# Refining a minibinder against a Crp/Fnr family transcription regulator

The surface this binder covers lies mostly along one long helix of the target, where methionines, branched hydrophobic residues and aromatic rings are interspersed with polar side chains. A short helix and nearby strands form an adjoining patch. The target is a Crp/Fnr family transcription regulator from Ectothiorhodospiraceae, and the binder is a 63-residue pair of helices joined by a loop.

Target sequence: MGDTDNFTSLRSSRLTAGLTDEQVERLAGISLCRRLEDNEKLFQEGETDDTLCVITSGRLAVTRNVGGGGEVTLHVMQAGDLAGEMGFVGGRPHSASLRAMGRPTVCTFTRADFEALVDSDPWLVYRVMKNIVQVGHDILHRMNAQFVEMSNYITHQHGRY

Starting binder: MSEELREELEELILAAEYQLEQSEFILENFGPFMPGEFYERNKETYEEGKEILERAKEILEEN

All structures and binding effects described here are computed, not measured. Each variant is made from the best design so far, called the parent sequence, and is compared with it.

1. Judged against the parent sequence, Tyr18 to Phe confers no appreciable change in predicted binding. On the binder's first helix, the tyrosine rests against target Val62 and Ala96. Phenylalanine keeps both contacts and adds target Leu74 and Ser95, while binder Met1 and Pro35 lose some packing. The hydroxyl appears dispensable, but the change is not adopted.

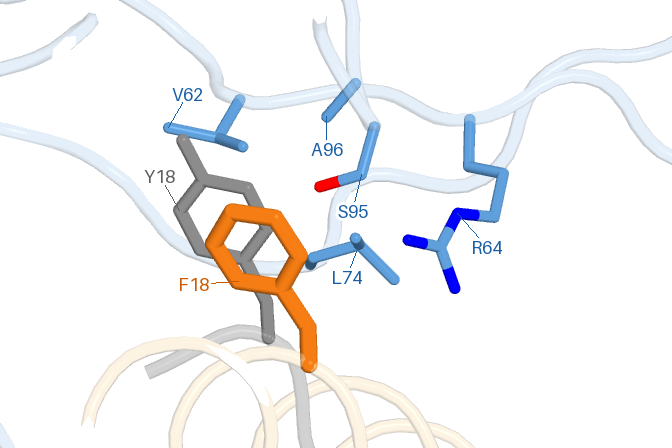
Tyr18 to Phe, with the old side chain gray, the new one orange, and target Val62, Arg64, Leu74, Ser95 and Ala96 blue. Each close-up shows one of several predicted models, with close polar atoms joined by dashes; the description keeps to bonds found in a majority of the models.

2. Our model estimates that Leu14 to Ile leaves binding about the same. This first-helix leucine only grazes target Leu74, and isoleucine brushes target Val72 and Leu74 just as lightly. Swapping similar side chains at the rim probably buries little new surface. Leu14 stays.

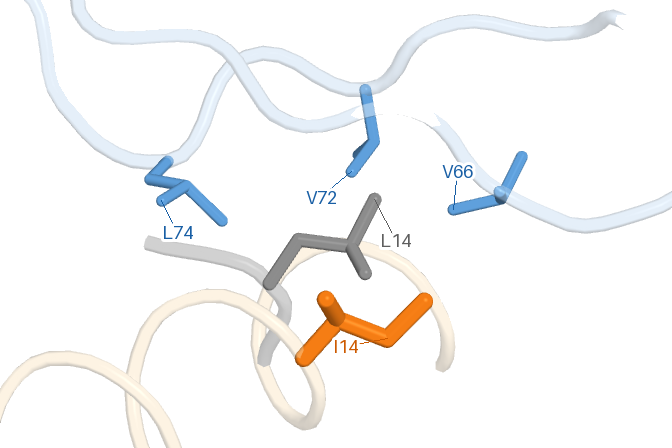
Leu14 to Ile, with target Val66, Val72 and Leu74.

3. One would expect the Met34 to Val variant to bind the target about as tightly as the parent sequence. From the binder's loop, methionine reaches target Lys130, whereas the shorter valine finds no lasting partner. A backbone hydrogen bond from binder Met1 and a contact from binder Pro35 also disappear, suggesting that these interactions contribute little. Met34 is retained.

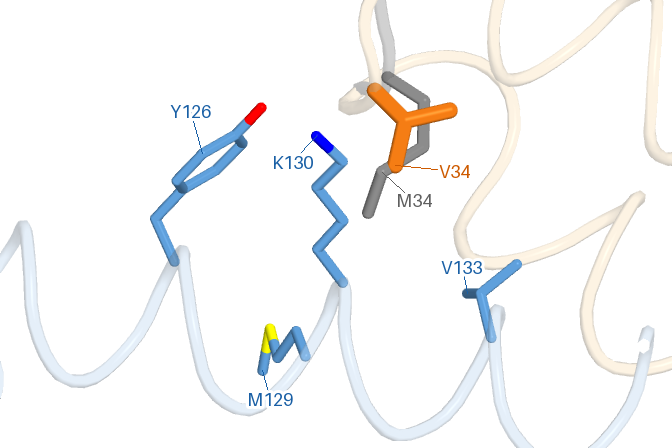
Met34 to Val, with target Tyr126, Met129, Lys130 and Val133.

4. The variant combining Gly49 to Tyr and Arg55 to Leu is predicted to be a weaker binder. Both positions lie on the second helix, where glycine skims target Asn144 and arginine skims target Ser151 and Thr155. The variant cannot be placed reliably on the target, so its contacts are unknown. A bulky ring may not fit where glycine sits, though either change could be responsible. Neither is kept.

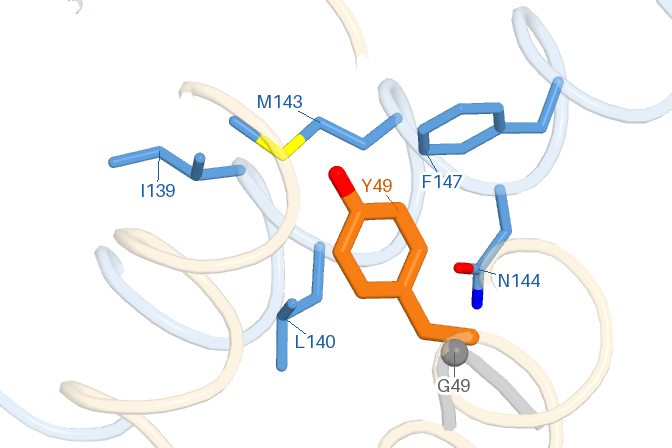
Gly49 to Tyr, with the variant overlaid on the parent's pose beside target Leu140, Met143, Asn144 and Phe147.

5. Judged against the parent sequence, Ile52 to Ala confers improved predicted binding. On the second helix, isoleucine touches target Asn144 and Phe147, while alanine touches only Phe147. Losing a contact does not itself explain a gain. Alanine may let the helices settle together more comfortably, and it also favors helix formation. This variant becomes the parent sequence.

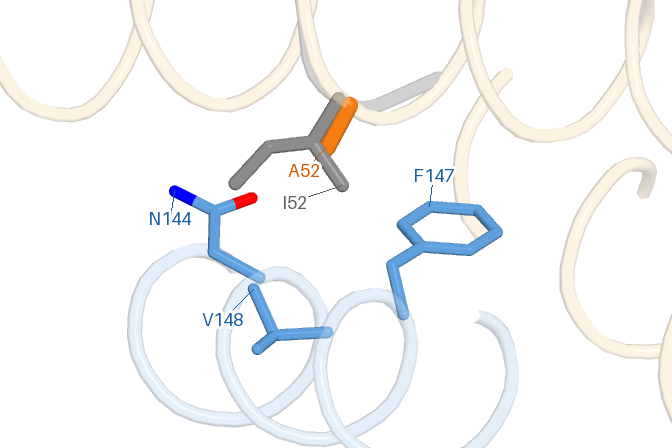
Ile52 to Ala, with target Asn144, Phe147 and Val148.

6. Our model estimates that Gln19 to Ile greatly diminishes binding. Glutamine extends from the first helix to target Ile139, Leu140 and Met143, in the middle of the interface, and the variant has no dependable bound arrangement. Hydrophobic neighbors might seem to invite isoleucine, but it branches next to the backbone and may fit poorly in a space suited to a slender, flexible side chain. Gln19 stays.

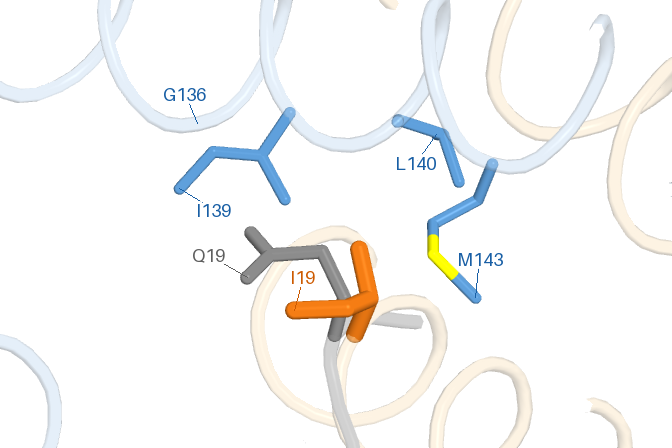
Gln19 to Ile, with target Gly136, Ile139, Leu140 and Met143.

7. One would expect the variant with Gln19 to Val and Phe25 to Tyr to bind far more weakly than the parent sequence. Binder Phe25, further along the first helix, normally lies against target Met86, Val89, Gly90 and Arg92. Again, no trustworthy complex emerges. Valine branches as isoleucine does, which makes position 19 the likelier cause, although the added hydroxyl at 25 may contribute. Both changes are dropped.

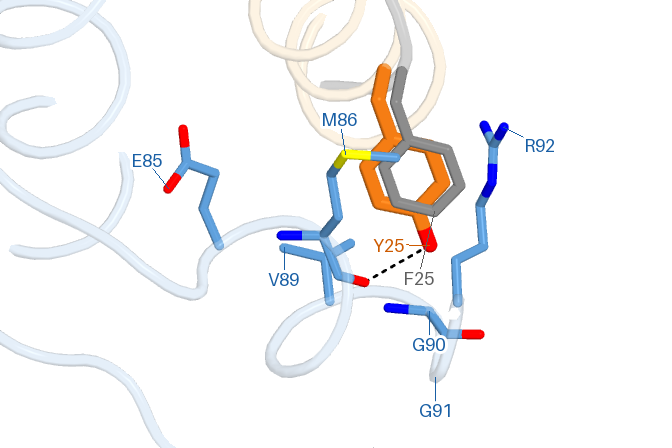
Phe25 to Tyr, with target Met86, Val89, Gly90 and Arg92.

8. The variant carrying Tyr18 to Val and Ile26 to Gln is predicted to be about as effective a binder as the parent sequence. Valine keeps target Leu74 but trades Val62 and Ala96 for Arg64. Late in the first helix, the new glutamine keeps target Val133 and gives up Glu85 and Val89. Binder Gln19 gains a hydrogen bond to the backbone of target Gly136, while binder Glu21 loses its salt bridge to target Arg64. These shifts may offset one another, and the parent sequence stands.

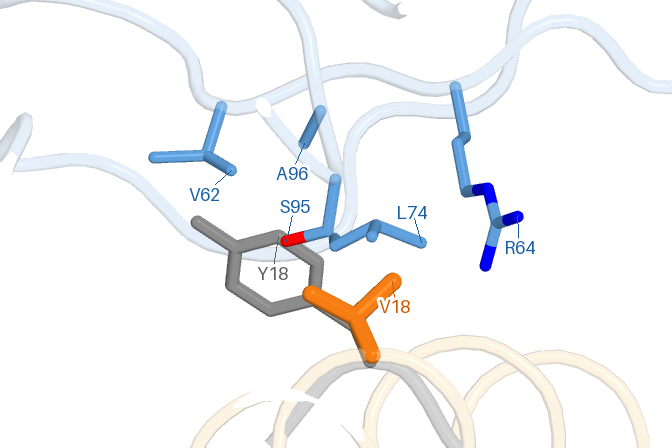
Tyr18 to Val, with target Val62, Arg64, Leu74 and Ala96.

9. Judged against the parent sequence, Leu12 to Tyr together with Asn42 to Phe confers greatly improved predicted binding. On the first helix, leucine meets target Gln146 and Phe147, whereas tyrosine spans Met143, Phe147 and Met150. On the second, phenylalanine keeps the asparagine's contacts with target Val133 and His137 and adds Gly136 and Leu140. Elsewhere, binder Ala15, Phe30 and Phe33 gain contacts as Met1, Leu9 and Ile13 lose some. Both rings plausibly bury more of the long helix's nonpolar face, but their contributions cannot be separated. Both are carried forward.

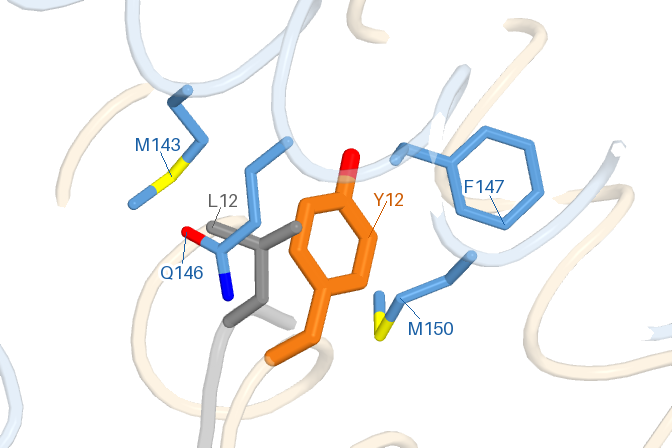
Leu12 to Tyr, with target Met143, Gln146, Phe147 and Met150.

10. Our model estimates that Ala15 to Asn with Phe30 to Met boosts binding. Alanine, midway along the first helix, touches target Leu74 and Met143, while asparagine lies against the strand residues Leu74 and His75. At the end of that helix, methionine retains target Val89, Ile132 and Val133 but releases Met129. Binder Ala16 now meets target Met143, and binder Ile59 meets target Phe147. A polar group may suit the strand, and a flexible side chain may ease packing, though neither is tested alone. Both enter the parent sequence.

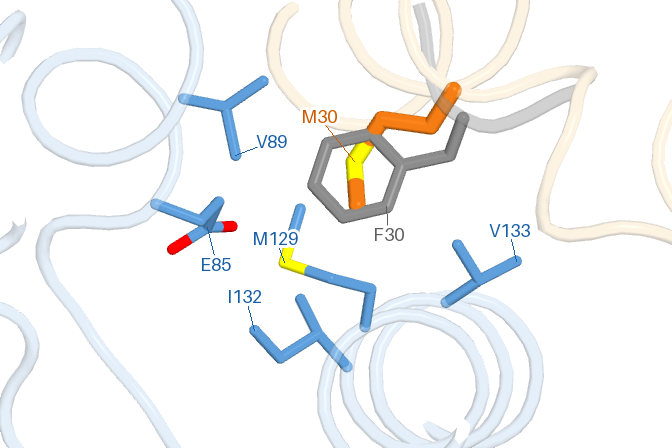
Phe30 to Met, with target Val89, Met129, Ile132 and Val133.

11. One would expect the variant with Ile26 to Met and Arg55 to Glu to bind about as tightly as the parent sequence. Methionine adds target Glu85 and Gly136 to the existing contact with Val133, but binder Phe42 loses its hold on Val133 and Gly136, so the packing seems merely redistributed. Position 55 touches target Phe147 with either charge. Neither change is adopted.

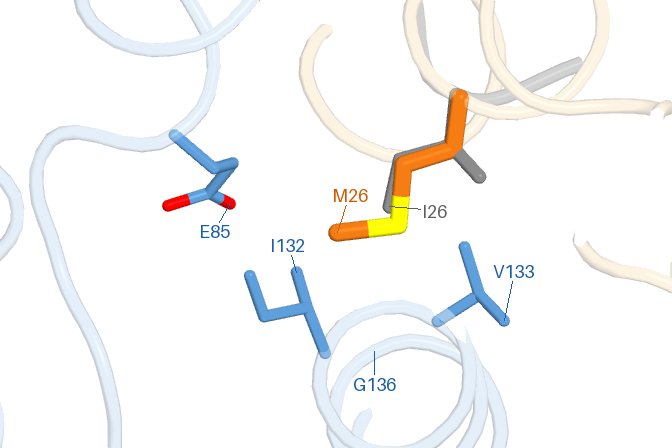
Ile26 to Met, with target Glu85, Ile132, Val133 and Gly136.

12. The variant combining Glu21 to Lys and Phe33 to Lys is predicted to be a weaker binder. Reversing the charge on the first helix replaces a salt bridge to target Arg64 with a contact to Ser95. In the loop, phenylalanine covers target Tyr126 and Met129, where lysine makes no consistent contact. Either loss could matter, and gains elsewhere, including a hydrogen bond from binder Gln22 to target Glu85, apparently do not compensate. Both changes are discarded.

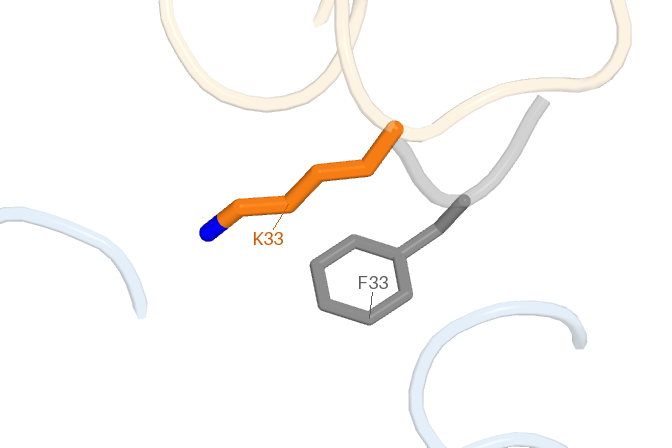
Phe33 to Lys, with the parent overlaid on the variant's pose and no target residue near enough to draw.

13. Judged against the parent sequence, Tyr12 to Phe with Gln22 to Asn confers essentially no change in predicted binding. Phenylalanine loses target Gln146 but still covers Met143, Phe147 and Met150, suggesting that the ring matters more than the hydroxyl. The shorter amide at first-helix position 22 gives up a hydrogen bond to target Ser95 and only brushes Met86, at no evident cost. The parent sequence stands.

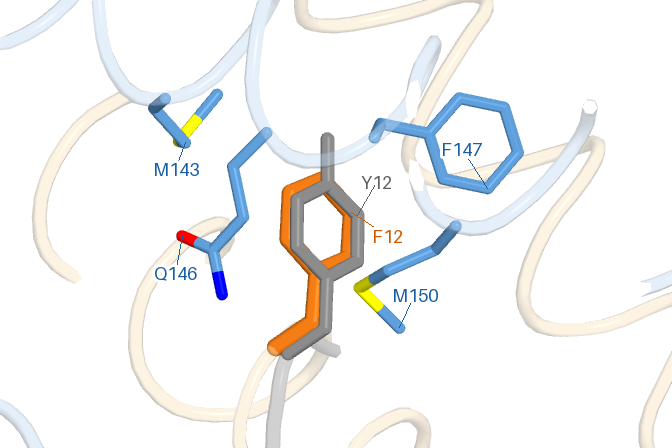
Tyr12 to Phe, with target Met143, Gln146, Phe147 and Met150.

14. Our model estimates that Tyr12 to Ile with Glu21 to Asp sharply diminishes binding. Isoleucine keeps target Phe147 and Met150 but no longer reaches Met143 or Gln146. Aspartate pairs with target Arg92 instead of Arg64, and binder Gln19 loses target Ile139. Removing the ring, shortening the acid, or both may unsettle the central packing. Neither change is kept.

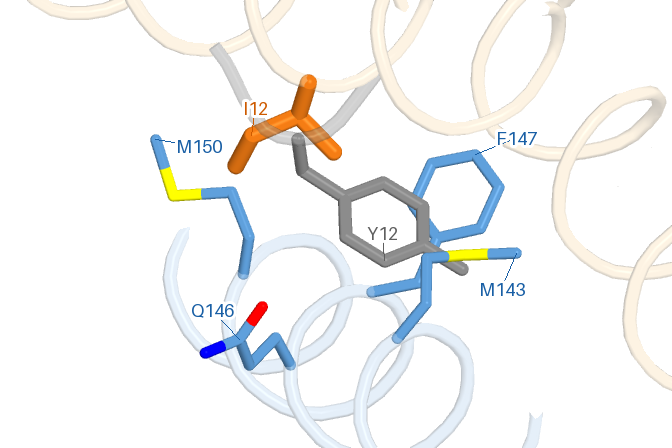
Tyr12 to Ile, with target Met143, Gln146, Phe147 and Met150.

15. One would expect the Phe25 to Ile variant to bind about as tightly as the parent sequence. Isoleucine loses target Gly90 but preserves the contacts with Met86, Val89 and Arg92, and binder Glu21 gains a hydrogen bond to target Ser95. This patch seems to accept a hydrophobic side chain with or without a ring. Phe25 remains.

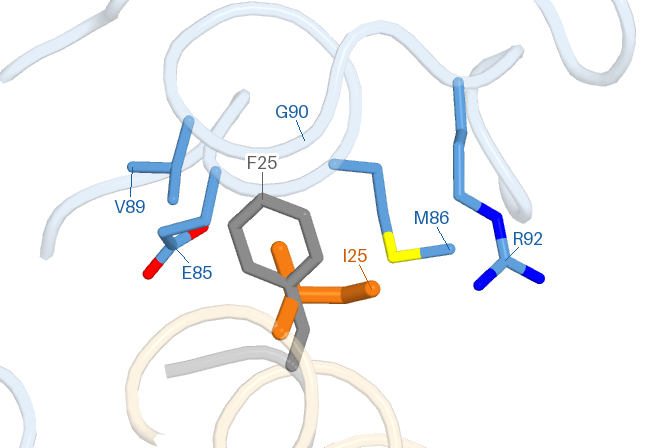
Phe25 to Ile, with target Met86, Val89, Gly90 and Arg92.

16. The variant carrying Leu9 to Glu and Gly49 to Asn is predicted to be a far weaker binder. Early in the first helix, leucine rests on target Met150, while the glycine lightly touches target Met143 and Asn144. The variant's placement is too uncertain to read contacts from. A charge beside methionine could be costly, as could crowding at position 49, which would also fit variant 4. Neither change is adopted.

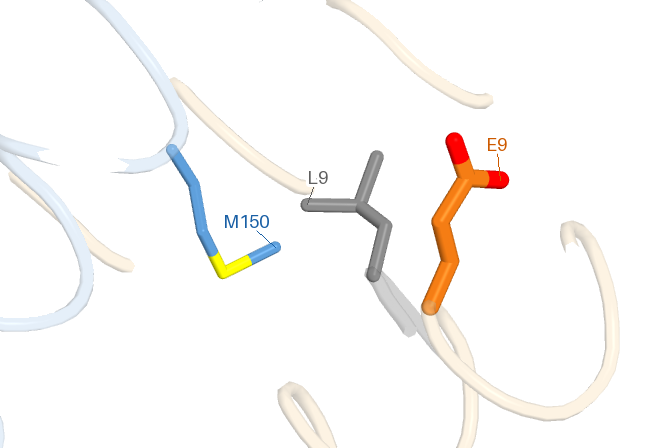
Leu9 to Glu, with the variant overlaid on the parent's pose beside target Met150.

The best design overall is variant 10, which carries Leu12 to Tyr, Ala15 to Asn, Phe30 to Met, Asn42 to Phe and Ile52 to Ala. It is predicted to bind far better than the starting design, and its interface is modelled with confidence.

Final binder: MSEELREELEEYILNAEYQLEQSEFILENMGPFMPGEFYERFKETYEEGKEALERAKEILEEN

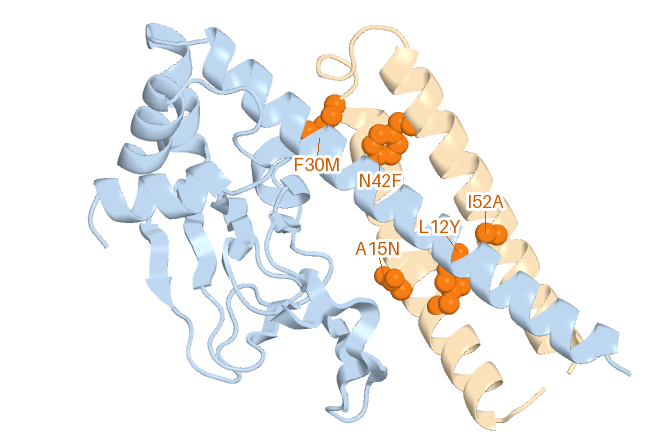
The whole final complex, with the target pale blue, the binder pale orange, and side chains that differ from the start as orange spheres.

The predictions favor a binder that covers the target's long helix with broad nonpolar side chains. That means Tyr or Phe at binder position 12, over target Met143, Phe147 and Met150, together with Phe at 42, over target Val133, Gly136, His137 and Leu140. They also favor a slender glutamine at binder position 19 and a small alanine at 52. Toward the adjoining patch, the preferred binder pairs Asn15 with Met30, has a hydrophobic residue at 25, and keeps Glu21 near target Arg64, although variant 8 loses that salt bridge without a net cost. Binder positions 14, 18, 22, 26 and 34 tolerate the substitutions tried.

The clearest thing the predictions disfavor is a side chain that branches next to the backbone at binder position 19. On the less certain evidence of paired changes, they also argue against enlarging Gly49, putting a charge in place of Leu9 or Phe33, removing the ring at 12, and shortening Glu21 or reversing its charge.